Target, acyl-coenzyme A thioesterase 13 from Malvaceae: MEGEKLPRISRKGIQEYLNKEMPHVELQNITAKGLIIDHARKGFVRCTFIIPPSASDAHGNWQVGAIATIVDIVASMAICTETAIIRGNVTMDYNISYYSSAKIQEEVEIVAKVVGNKGKLSSTRVEVKKKDDGELIAIAKQWTASNEFRAPWINHPSKL

Starting binder, a nanobody (VHH): EVQLVESGGGLVKPGGSLRLSCAASGFALSYNTMAWFRQAPGKEREFVSKIFSDGITTYADSVKGRFTISRDNAKNSLYLQMNSLRAEDTAVYYCARERAYDGKRQYIWGQGTLVTVSS

Structure prediction before any mutation:
Amino acid sequence: MEGEKLPRISRKGIQEYLNKEMPHVELQNITAKGLIIDHARKGFVRCTFIIPPSASDAHGNWQVGAIATIVDIVASMAICTETAIIRGNVTMDYNISYYSSAKIQEEVEIVAKVVGNKGKLSSTRVEVKKKDDGELIAIAKQWTASNEFRAPWINHPSKL
Amino acid sequence: EVQLVESGGGLVKPGGSLRLSCAASGFALSYNTMAWFRQAPGKEREFVSKIFSDGITTYADSVKGRFTISRDNAKNSLYLQMNSLRAEDTAVYYCARERAYDGKRQYIWGQGTLVTVSS
Repeated sequence: MEGEKLPRISRKGIQEYLNKEMPHVELQNITAKGLIIDHARKGFVRCTFIIPPSASDAHGNWQVGAIATIVDIVASMAICTETAIIRGNVTMDYNISYYSSAKIQEEVEIVAKVVGNKGKLSSTRVEVKKKDDGELIAIAKQWTASNEFRAPWINHPSKL
Repeated sequence: EVQLVESGGGLVKPGGSLRLSCAASGFALSYNTMAWFRQAPGKEREFVSKIFSDGITTYADSVKGRFTISRDNAKNSLYLQMNSLRAEDTAVYYCARERAYDGKRQYIWGQGTLVTVSS
């Protein structure tokens, strides 16, 4: 089965997909609870997020692993705006640099851009900033492969 | 700490123009989605216009082509230029900062400024 595709590429369609709690995506559900997509266009997604306790350490700091997870999710959404594939993309290379942190209840902006495509590979850049003053929290770069080609051993429709 | 103070409302004849201002303090306006809403007497507050942090704007159908949202980041201020005003534009106009909350949009409001369009 090929990767999961959305029936409609739009801000609303991607937001509705994100709002569903899906089995076997518990890390996404915990780390990205409450993520709002403000704007989406081809190769671009802008999101707003208030850091929940579930994504924070015992001191109330946004965990770097939670940041990495939500950045990967938002990068996948940006790729979806070009390809309609929201799941089944495979991250091939991922670099994230952390410049500062944020606390529970702080509001952040997460912007993902597709910066290049070559065949089944997409490159994305993601920036995370505090919304009160624009302070940079993280920058990520990522290469992602489309899961459209089936390996010979994969031969059934996905759980639909 | 976060404050939004609207000004520029008043009485204007149909076909006239008015420019509303909203001074923001306690946060940098330019990194936020900002909006104008309005509330006519006896009606629910309704969306008028929104500007995202990157400057993209959206408008309610009832005002598209007549109203223009803008901002001045150096003055930390939001504006609404209202042209070709009609009686149905009479309302209290509110400046709003949009926030995410548990997957829902929530707004921080100013006190509002009254716009009356009448002969």

The site comprised target strand residues I36, D38, H39, R41, F44, R46, T48, F49, I50, Q105, E107 and E109, and loop residues G34, L35 and K131 to G134. Numbering is sequential along each chain, and all edits were to the binder. Structures and binding effects alike were computed, and no binder was made or assayed.

The first variant carried A100N in CDR3. The starting design could not be placed reliably on the target, so the alanine's contacts were unknown. The edit gave a predicted gain and was kept. N100 hydrogen-bonded to the backbone of target G34 and T48 and to the T48 side chain, and lay against I36, T48, I50 and E107, with its own backbone bonded to target E107. The amide probably helped anchor CDR3.

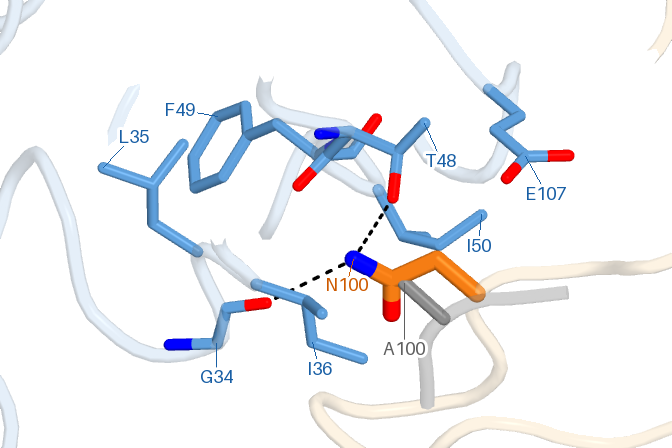
Binder edit A100N (old side chain gray, new orange) with target G34, I36, T48, I50 and E107 (blue). Each close-up shows one of several predicted models, with close polar atoms joined by dashes; some don't hold up in repeat predictions, and the text doesn't count them.

F52D, in CDR2, replaced a ring that rested against target D38, H39 and R46. It was computed to be favorable and was carried forward. D52 formed a salt bridge with target R46, apparently outweighing the loss of hydrogen bonds from binder S53 to target R46 and from binder N100 to the target T48 side chain.

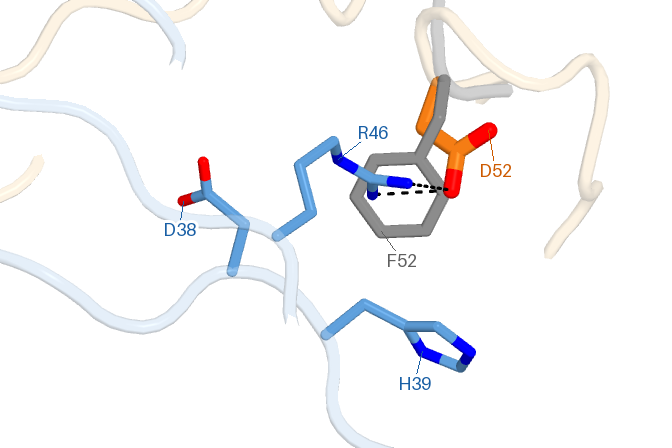
F52D with target D38, H39 and R46.

A28R altered a CDR1 residue whose backbone hydrogen-bonded to that of target D132. Predicted binding was essentially unchanged, and the edit was not retained. The backbone bond persisted, and binder R105 gained a hydrogen bond to the target I37 backbone. The new arginine formed no salt bridge with the acidic loop, which may explain its lack of effect.

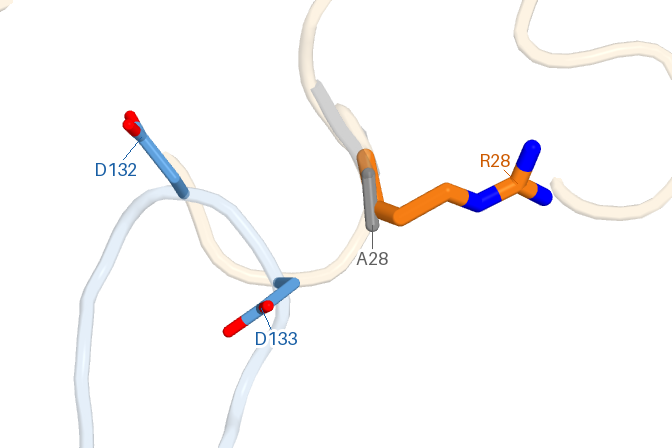
A28R with target D132 and D133.

D54E lengthened a CDR2 side chain that was salt-bridged to target R46. The modelled interaction got stronger, making this the best design so far. E54 paired with target R41 as well as R46 and lay against F44 and R46. The extra methylene probably gave the carboxylate the reach to span this basic patch.

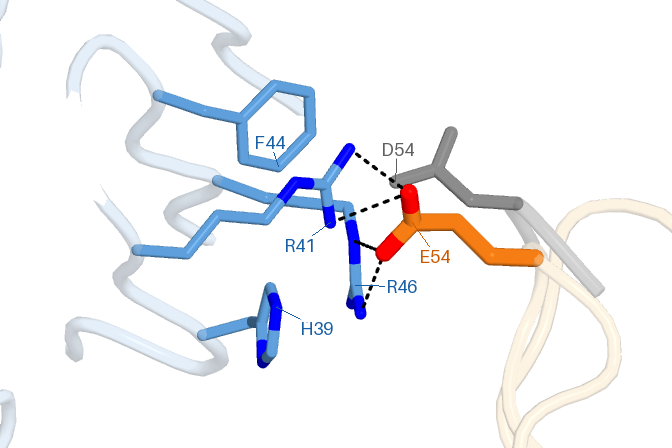
D54E with target H39, R41, F44 and R46.

T57I changed a CDR2 residue with no persistent target contact. The computed effect was neutral, so threonine stayed. Although binder I56 now touched target H39, I57 found no lasting partner, suggesting that it lay outside the interface.

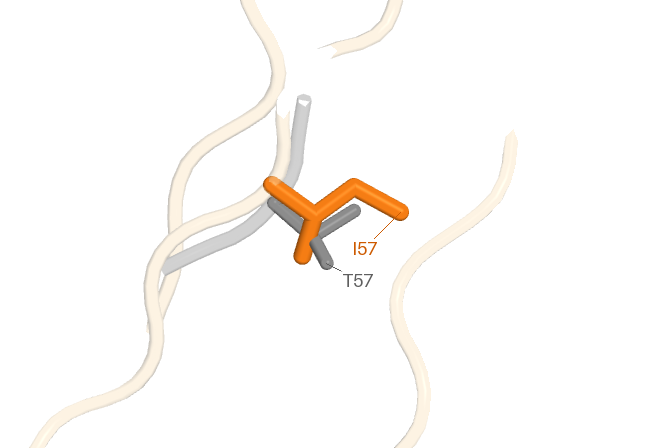
T57I, with no target residue near enough to draw.

G103Q added a side chain where CDR3 only grazed target G34 and I36. A large predicted loss followed, and the variant was dropped. Q103 hydrogen-bonded to target N19 and contacted G34. These contacts did not explain the loss, though the loop may have needed glycine's small size or backbone freedom.

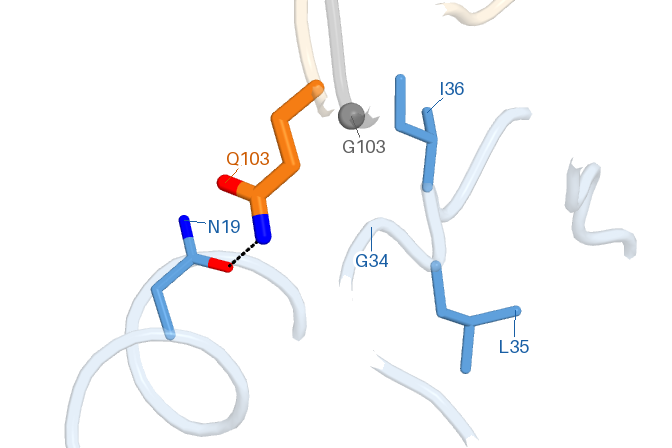
G103Q with target N19, G34, L35 and I36.

The next variant combined E54D, E98R and N100L. Binder E54 had bridged target R41 and R46, binder E98 had sat near the similarly charged target D38, and binder N100 had bonded to the target backbone at G34 and T48. The combination was computed to be highly unfavorable and was discarded. No reliable binding geometry emerged. Any relief of repulsion at position 98 was evidently insufficient, but no single edit could be blamed.

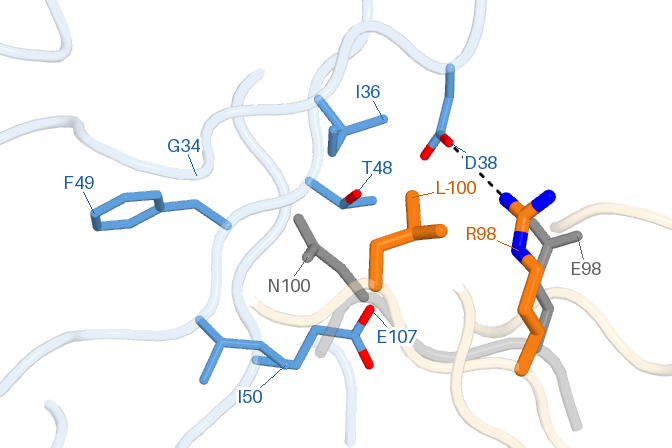
N100L and E98R with target G34, I36, D38, T48 and E107.

A28R, S30Q and Q106A were introduced together. Binder A28 had its backbone bond to target D132, while S30 in CDR1 and Q106 in CDR3 had no stable contacts. The set was predicted to strengthen binding and became the best design so far. R28 kept the backbone bond and leaned on target D133, whereas binder Q30 and A106 remained unengaged. Since A28R alone had been neutral in an earlier background, the source of the gain was unclear.

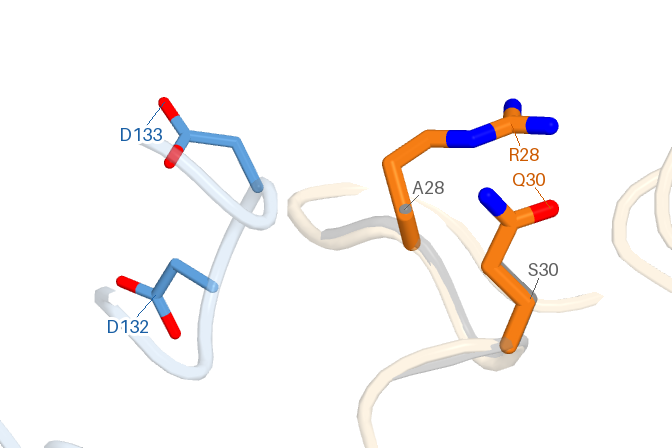
A28R and S30Q with target D132 and D133.

Another variant joined R28K, E54D and N100L, at positions that had engaged target D132 and D133, the R41 and R46 patch, and the G34 and T48 backbone, respectively. The modelled interaction got much weaker, and none of the edits was kept. K28 preserved the arginine's contacts, but D54 reached only target R46. L100 lay against target I36, T48 and I50 without the amide's hydrogen bonds, and binder Y31 lost its backbone bond to target K131. The missing polar contacts plausibly accounted for the loss.

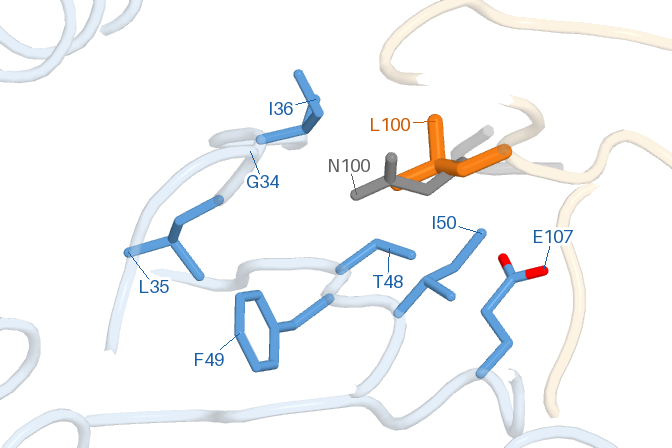
N100L with target G34, I36, T48, I50 and E107.

N100A removed the amide that bonded to the backbone of target G34 and T48. This reversion was predicted to weaken binding and was set aside. A100 still touched target I36 and T48 and kept its backbone bond to E107, while the bond from binder Y31 to target K131 disappeared again. The comparison suggested that asparagine's value lay in its side-chain hydrogen bonds.

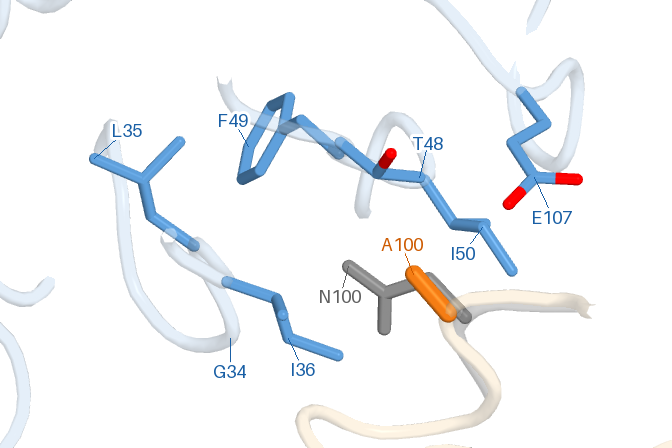
N100A with target G34, I36, T48, I50 and E107.

E54D alone shortened the side chain that engaged target R41, F44 and R46. The result was a predicted loss, so glutamate stayed. D54 held the salt bridge to target R46 but gave up R41 and F44. With charge unchanged, reach was the likely difference.

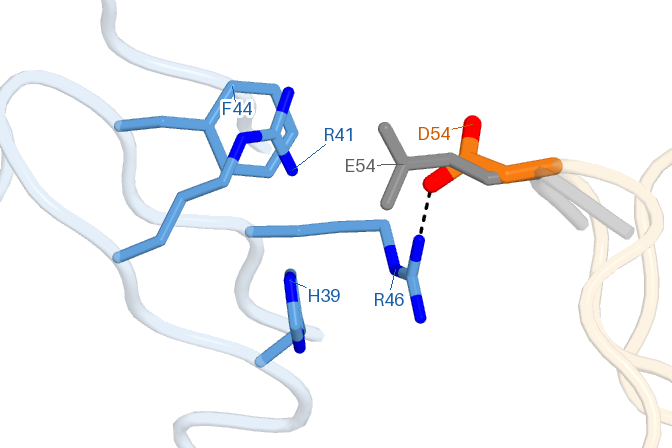
E54D with target H39, R41, F44 and R46.

T33R enlarged a CDR1 residue that only brushed target K131. It was computed to be unfavorable and was not adopted. R33 did form a salt bridge with target D38, but binder R105 came close to the positively charged target R11. That repulsion, or competition with binder R105 for target D38, may have offset the new pairing.

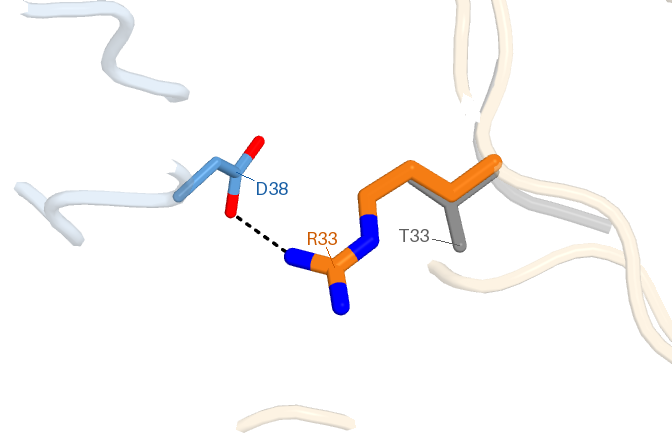
T33R with target D38.

R28K exchanged basic residues at a position that bonded to the target D132 backbone and touched D133. The modelled interaction stayed about the same, and arginine was retained. K28 reproduced those contacts, implying that the guanidinium group had no special role.

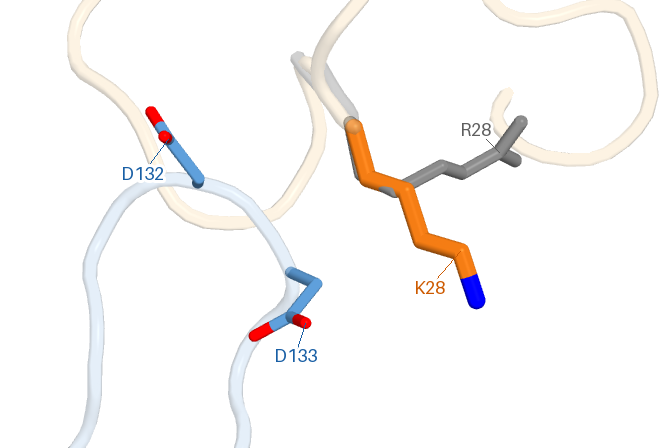
R28K with target D132 and D133.

N32F, E54K and R105E came as a set. In CDR1, N32 had hydrogen-bonded to the target K131 backbone, and in CDR2, E54 had paired with target R41 and R46. In CDR3, R105 had salt-bridged target D38, hydrogen-bonded to T48 and rested on I36. The predicted loss was large, and the variant was dropped. It could not be positioned with confidence. The charge reversals probably set like charges against each other, and phenylalanine lacks a hydrogen-bonding group, but these effects could not be separated.

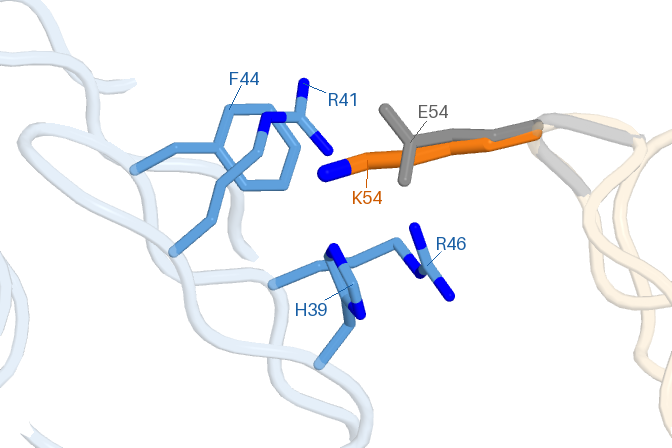
E54K, with the variant laid onto the earlier design's pose, beside target H39, R41, F44 and R46.

N100L alone put a hydrophobic side chain in place of the similarly sized amide bonded to target G34 and T48. It was predicted to weaken binding greatly and was not kept. L100 contacted target I36, T48, F49 and I50 and retained its backbone bond to E107. Leucine probably covered backbone polar groups without satisfying them, which could explain why it fared worse than the smaller alanine.

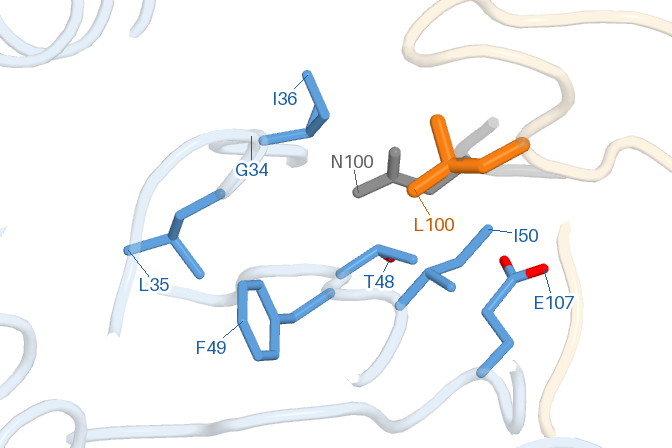
N100L with target G34, I36, T48, F49, I50 and E107.

The best design overall carried A28R, S30Q, F52D, D54E, A100N and Q106A. It had a confidently modelled interface and showed a large predicted gain over the start.

Final sequence: EVQLVESGGGLVKPGGSLRLSCAASGFRLQYNTMAWFRQAPGKEREFVSKIDSEGITTYADSVKGRFTISRDNAKNSLYLQMNSLRAEDTAVYYCARERNYDGKRAYIWGQGTLVTVSS

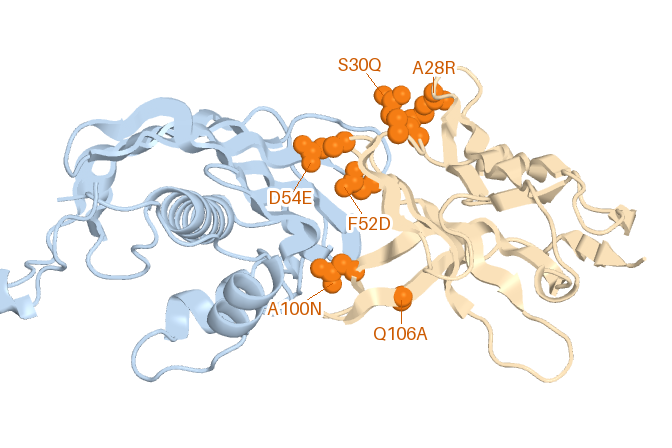
The final complex, with the target pale blue, the binder pale orange and side chains that differ from the start as orange spheres.

Against this target, the predictions favored well-placed polar groups. Binder position 100 preferred asparagine, able to hydrogen-bond to the target backbone at G34 and T48. The target's basic patch favored acids in CDR2: aspartate at 52 for target R46, and the longer glutamate at 54 for target R41 and R46. Binder R97, R99 and R105 paired with target D132, E107 and D38, respectively, although none was varied alone. CDR1 held the target loop from K131 to G134 through backbone hydrogen bonds and close packing, and accepted either arginine or lysine at 28. The predictions disfavored alanine and especially leucine at binder position 100, a shorter acid at 54, glutamine in place of G103, arginine at 33, and the combination of N32F with reversed charges at 54 and 105.